# Residue replacements in a minibinder against a bacterial UBP-type domain-containing protein

The target was a bacterial UBP-type domain-containing protein.

Target sequence: MEDRHIPGISLAAAPSGTGCAECLSGDGPGWWLHLRRCAQCGHIGCCDSSPSQHASAHARTAGHPVIRSFEPGEDWFYELPTKKFFRGPRLPDPQSRPPEQPSPGPAGKVPADWREHIHR

Starting binder sequence: LIEEIFRLYRSELRRMRAYRRNGGSPVSRRRFERARDEMLYILIEDFGFTKREAEEVFEALMRLAQ

Predicted starting complex, target first:
């Protein structure tokens, strides 16, 4: 069986890329811990533990309140204003995630002491 | 680390323990689930756990909250 009608989820939206869009364009230190997919438009941004927190920034500025994990083996959705996890529709490839994806990433930009630089 | 997280969120975790003990009512179950989801998100997004790790940490925190 499926989940219920969940506004703000689009099965047709392709991910913006394989990494955090803003980090890759030079906004911030350039690395992330985990990635999130905007459930509505497919924006890929770094999680709130990451230095730049681009996924939640996107959610606020675009008015897209639902994210999904963009990490291997994870399929949870999270509605940011209500602070609730839920099971959403299964997303087909490429909407769900790339097959192999480092965390933290991207390769070559992650400092050796990155654990000292995540948000808590 | 779990003890440090417990110290940061002691009051919230003890309230959640009380909701769980009284979880026979629909209201207590909904309050517990909402608080649990918020704590799991904090563990994932502020401490860098995966969801599976956060669930394990949460249960350890609940045991400390006794």
């Amino acid at each position: 069986m499926e989940d219920r009608h969940i506004p703000g989820i689009s099965l047709a939206a392709a991910p913006s890329g394989t990494g955090c869009a803003e980090c890759l364009s030079g906004d911030g230190p350039g690395w992330w811990l985990h990635l999130r997919r905007c459930a509505q438009c497919g924006h890929i941004g770094c999680c709130d533990s990451s230095p730049s927190q681009h996924a939640s920034a996107h959610a606020r500025t675009a008015g897209h309140p639902v994210i999904r994990s963009f990490e291997p083996g994870e399929d949870w959705f999270y509605e940011l204003p209500t602070k609730k996890f839920f099971r959403g529709p299964r997303l087909p490839d490429p909407q769900s995630r790339p097959p192999e994806q480092p965390s933290p990433g991207p390769a070559g930009k992650v400092p050796a002491d990155w654990r000292e630089h995540i948000h808590r | 680390l779990i003890e440090e997280i417990f110290r940061l969120y002691r009051s919230e975790l003890r309230r959640m323990r009380a909701y769980r003990r009284n979880g026979g009512s629909p209201v207590s179950r909904r309050r517990f689930e909402r608080a649990r989801d918020e704590m799991l998100y904090i563990l994932i997004e502020d401490f860098g756990f995966t969801k599976r790790e956060a669930e394990e940490v949460f249960e350890a925190l609940m045991r400390l909250a006794q």

All structures and outcomes were computed, with each ranking drawn from a predicted complex rather than an experiment.

## 1. L40V and K51V

The first candidate combined L40V and K51V and ranked worse than the starting design, which remained the reference. Binder L40, in helix 2, had rested against target F85, and binder K51, in helix 3, against target W76 and F85. The shorter valines may not have reached these rings, but the candidate could not be placed reliably on the target.

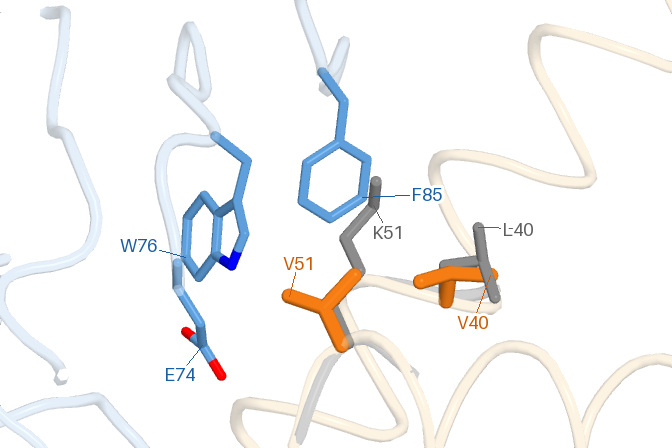
K51V and L40V overlaid on the reference pose, with old side chains in gray, new ones in orange and target E74, W76 and F85 in blue. Only one of the repeated predictions is pictured each time, with dashes for its possible hydrogen bonds; the text goes by what most predictions agree on, which may be fewer bonds.

## 2. L40F

L40F alone reduced predicted binding. The leucine had contacted target F85, and phenylalanine could in principle have stacked against that ring, yet no dependable binding geometry emerged. A rigid, bulkier side chain may have fitted this part of helix 2 less well.

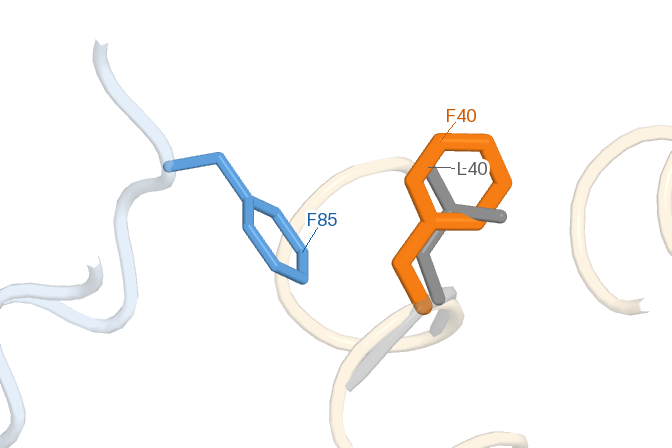
L40F superimposed on the reference pose beside target F85.

## 3. K51F

With K51F, the candidate ranked better and became the reference. The new ring in helix 3 kept the lysine's contacts with target W76 and F85 and also reached target M1, while the residue's backbone formed a hydrogen bond to target E74. An aromatic side chain probably suited the two target rings better than a flexible, charged one.

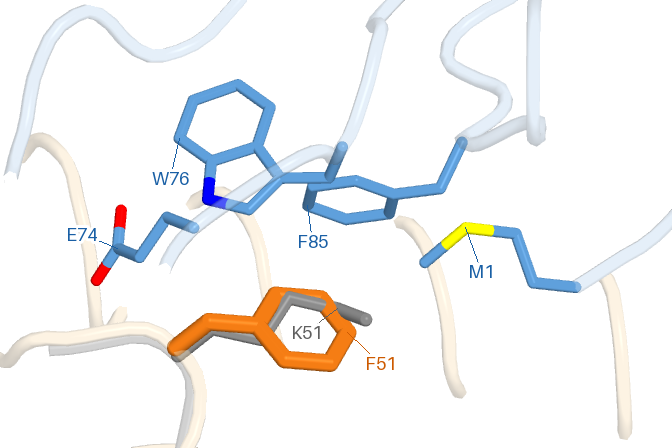
K51F with target M1, E74, W76 and F85.

## 4. T50R

Predicted binding improved greatly with T50R, which was carried forward. In the loop between helices 2 and 3, the threonine had only grazed target H34 and E74. Arginine packed against both, formed a salt bridge with E74 and donated a hydrogen bond to the backbone of target P72. The closer fit apparently outweighed any repulsion from nearby target R97, although this candidate did not show which contact mattered.

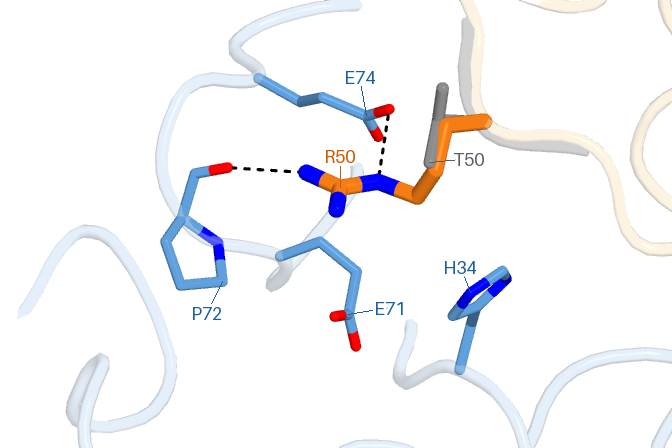
T50R with target H34, E71, P72 and E74.

## 5. R34S and Y41F

The helix 2 pair R34S and Y41F ranked better, and both replacements were kept. Binder position 34 merely traded a marginal contact with target K83 for one with K84. Binder Y41 had touched target Y78 and F85 in the reference, whereas F41 also met I67 and L80. Losing the hydroxyl plausibly let the ring settle into this hydrophobic patch, but neither replacement was tested alone.

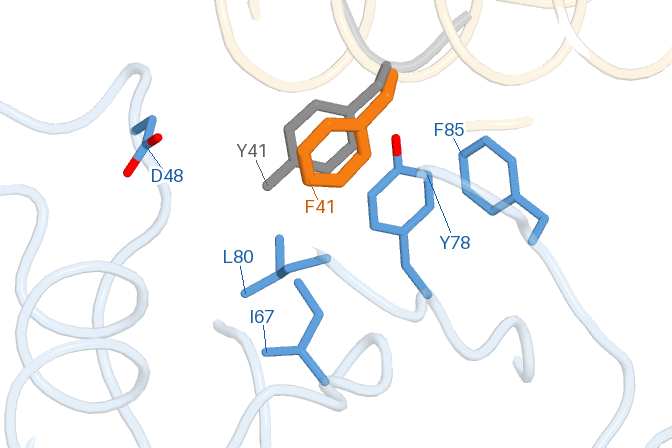
Y41F with target D48, I67, Y78, L80 and F85.

## 6. L40W and F51K

Combining L40W with the reversion F51K sharply reduced predicted binding. Tryptophan at binder position 40 contacted target F85, as leucine had, and found no new partner for its extra bulk. The restored lysine still lay against target W76 and F85 but lost M1. Given candidates 2 and 3, both the large ring at 40 and the missing ring at 51 may have contributed.

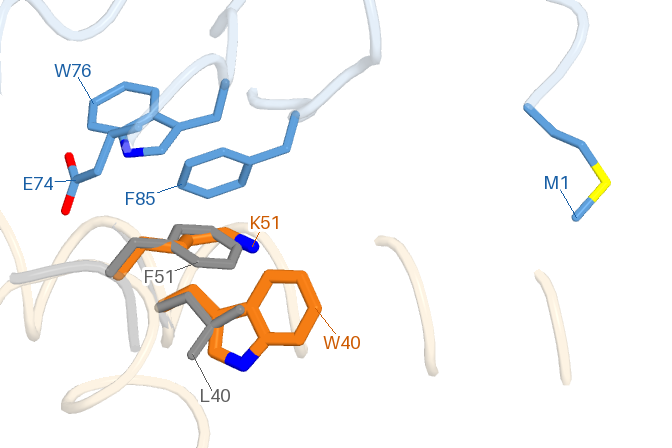
F51K and L40W with target M1, E74, W76 and F85.

## 7. I44T and F47T

The candidate carrying I44T and F47T ranked far worse. Near the end of helix 2, binder I44 had packed against target F85, while binder F47 had only brushed target S49. Two small polar residues could have weakened the hydrophobic interface or the binder's own packing, but without a reliable predicted complex the cause remained open.

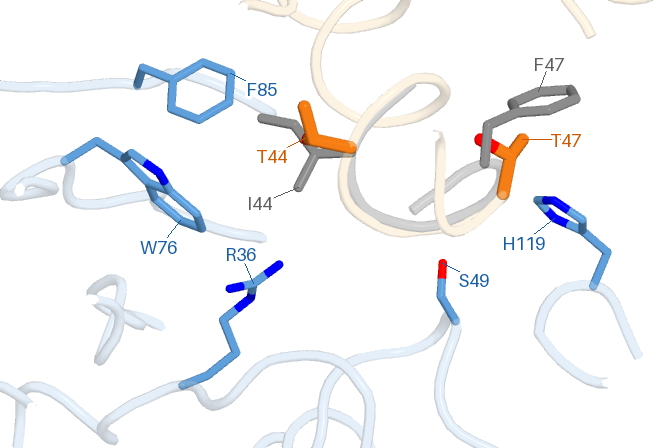
I44T and F47T overlaid on the reference pose, with target R36, S49, W76, F85 and H119.

## 8. E45S

E45S, in helix 2, caused a large reduction in predicted binding. The glutamate had formed a salt bridge with target R36 and, despite their like charges, had packed against target D48 and hydrogen-bonded to its backbone. Serine kept only the main-chain hydrogen bonds to target S49. The loss probably reflected the missing side-chain interactions, which a new contact between binder D46 and target R120 did not offset.

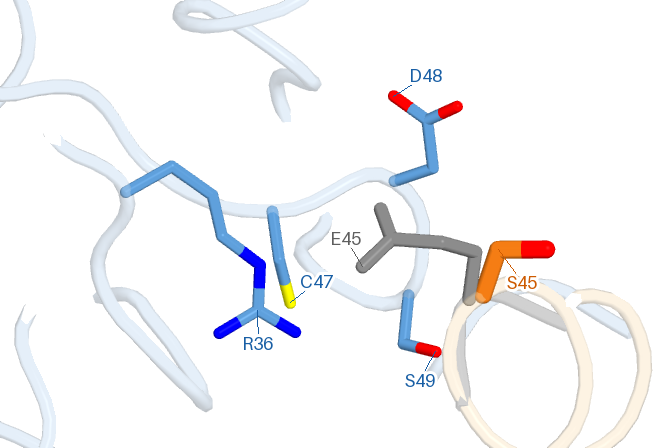
E45S with target R36, C47, D48 and S49.

## 9. G48E

The loop replacement G48E ranked far worse. Glutamate gained a contact with target L33 and a salt bridge with target R120, and binder D46 also reached R120. However, the glycine's backbone hydrogen bond to target S49 disappeared, as did the packing of binder R50 against target H34. Glycine may have allowed a loop conformation worth more than the added charge pair.

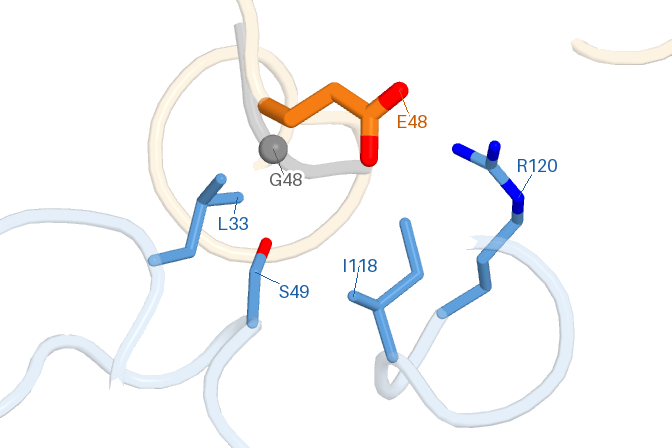
G48E with target L33, S49, I118 and R120.

## 10. F41V

Predicted binding was greatly reduced by F41V. The phenylalanine had spanned target I67, Y78, L80 and F85, and no trustworthy arrangement of the two chains was found without it. Valine was probably too short to cover this patch, and its branched side chain is also less favorable in a helix.

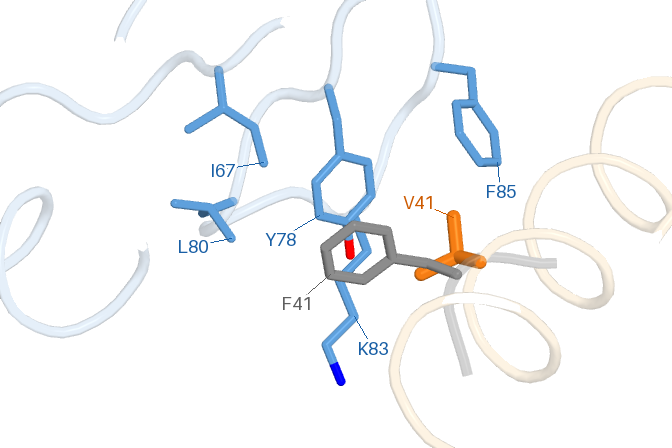
F41V superimposed on the reference pose, with target I67, Y78, L80, K83 and F85.

## 11. E45I

The E45I candidate ranked worse. Isoleucine exchanged the glutamate's polar links to target R36, D48 and S49 for packing against target W76 and Y78. Other contacts shifted too: binder L1, I44 and G48 gained target R120, W76 and H34, respectively, while binder D37 and E38 lost interactions with target strand K83–F85. The added hydrophobic contact apparently could not substitute for the polar anchor.

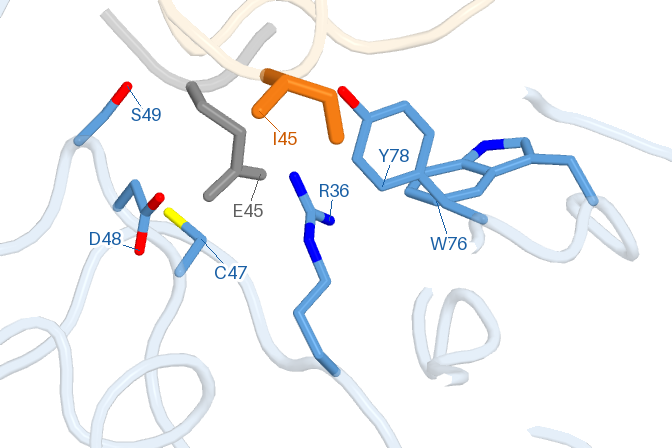
E45I with target R36, D48, S49, W76 and Y78.

## 12. R50V

R50V left predicted binding essentially unchanged, and the reference kept its arginine. Valine gave up the salt bridge with target E74 and the hydrogen bond to target P72 but still packed against target H34. This suggested that contact with H34, which the original threonine had scarcely made, mattered more at this loop position than positive charge.

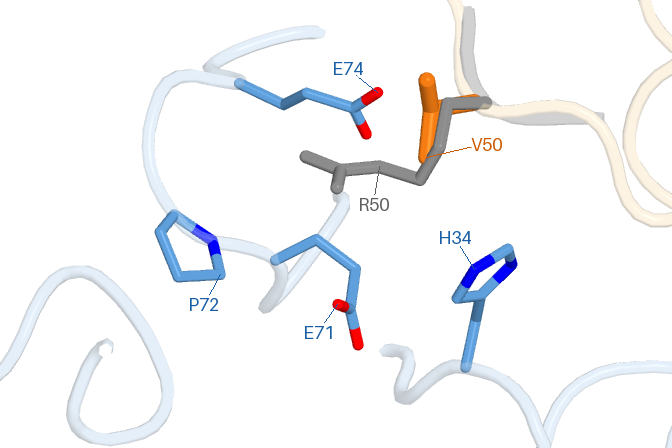
R50V with target H34, E71, P72 and E74.

## 13. I44M and D46E

Together, I44M and D46E improved predicted binding and entered the reference. Methionine kept the isoleucine's contact with target F85, extended to target W76 and made a backbone hydrogen bond to target S49. Binder E46 stayed peripheral, skimming target S49 and I118–R120. Nearby, binder F51 took over packing against target E74 from binder R50, which now lay close to target R97. The contacts pointed to the longer, flexible methionine as the likelier contributor, though its effect was not isolated.

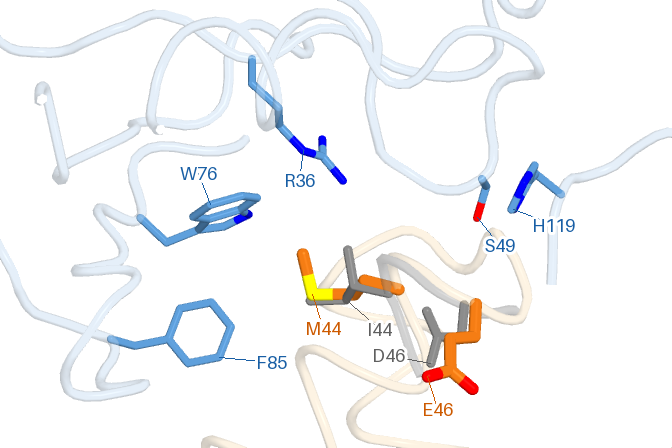
I44M and D46E with target R36, S49, W76, F85 and H119.

## 14. S34H and M44I

Pairing S34H with the reversion M44I gave a candidate that ranked worse. Binder S34 had by now formed a hydrogen bond to target K84; histidine instead packed against K84 and bonded to the backbone of target T82. Isoleucine retained target F85 but lost W76 and S49. This again fitted a preference for methionine at position 44, although the histidine could also have been responsible.

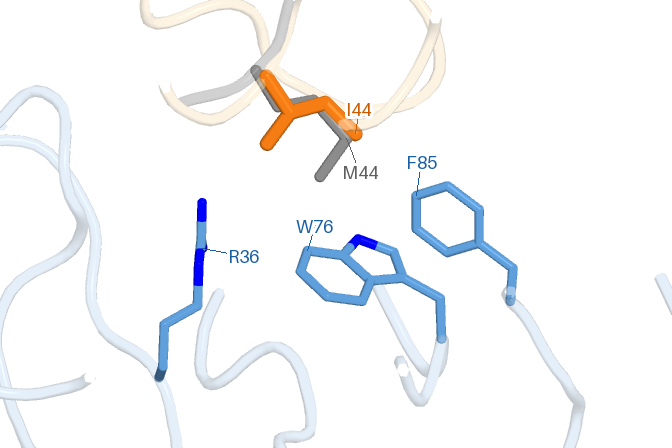
M44I with target R36, W76 and F85.

## 15. F51L

F51L strongly reduced predicted binding. Leucine preserved the backbone hydrogen bond to target E74 and the contact with target W76, but no longer packed against E74 or F85. Binder D37 also lost its contact with target K84 and its hydrogen bond to the F85 backbone. Hydrophobicity alone thus seemed insufficient at position 51, where reaching both target rings appeared important.

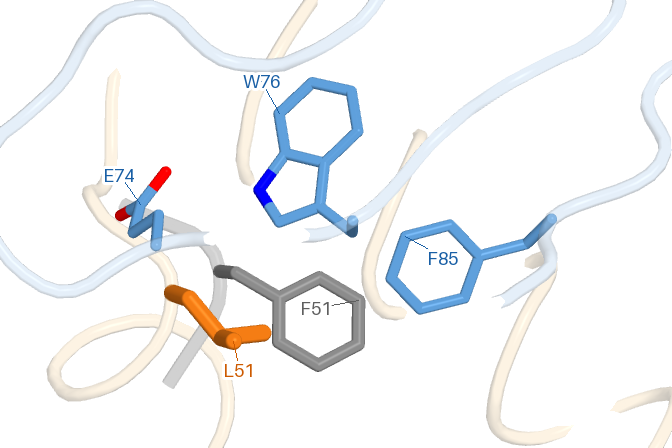
F51L with target E74, W76 and F85.

## 16. F41M

With F41M, the candidate ranked far worse. Methionine maintained contact with target Y78 and F85 and added W76, but lost I67 and L80. Elsewhere, binder E46 gained target R120, and binder S34 lost its hydrogen bond to target K84. Taken with F41V, the result suggested that this patch favored a broad aromatic ring over an aliphatic chain.

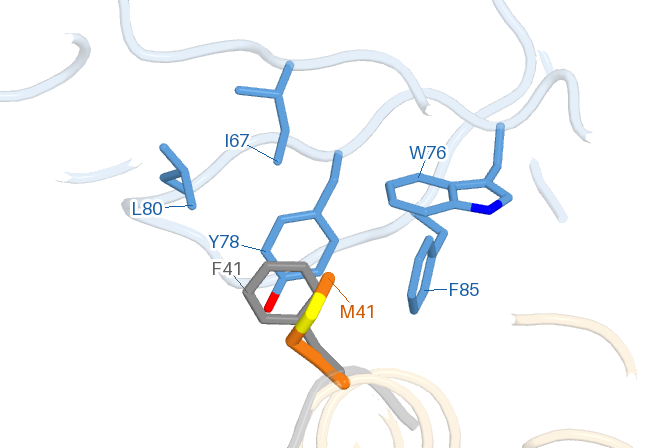
F41M with target I67, W76, Y78, L80 and F85.

## Final design and interface preferences

The best design was candidate 13, which carried R34S, Y41F, I44M, D46E, T50R and K51F. It ranked far better than the starting design, and its interface was predicted with confidence.

Final binder sequence: LIEEIFRLYRSELRRMRAYRRNGGSPVSRRRFESARDEMLFILMEEFGFRFREAEEVFEALMRLAQ

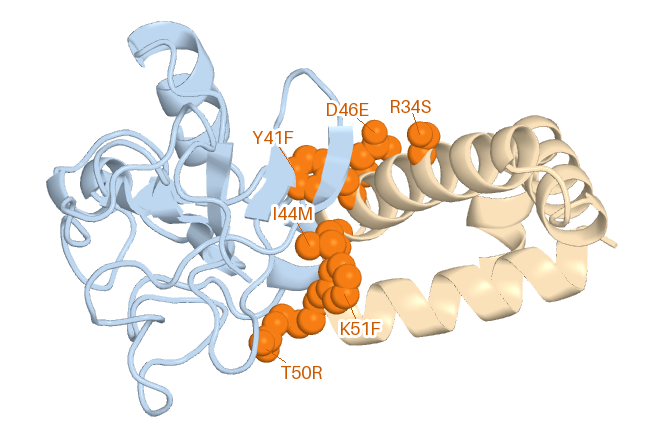
The final complex, with the target in pale blue, the binder in pale orange and side chains differing from the start as orange spheres.

The predictions favored a binder that covered the target's hydrophobic surface around W76, Y78 and F85. Phenylalanine was preferred at binder position 41, where it also reached target I67 and L80, and at position 51, where it bridged target W76 and F85. Leucine at 40 and probably methionine at 44 completed this face, with binder D37 hydrogen-bonded to the adjoining target strand.

Beside that surface, the predictions favored glutamate at binder position 45 to pair with target R36, and glycine at 48 to keep the loop against target S49. At position 50, a side chain that packed against target H34 appeared sufficient, with arginine and valine ranking alike.

They disfavored valine or methionine at binder position 41, leucine at 51, aromatic bulk at 40, serine or isoleucine at 45, glutamate at 48, and paired threonines at 44 and 47. New contacts with target R120 did not restore predicted binding when the central interactions were lost.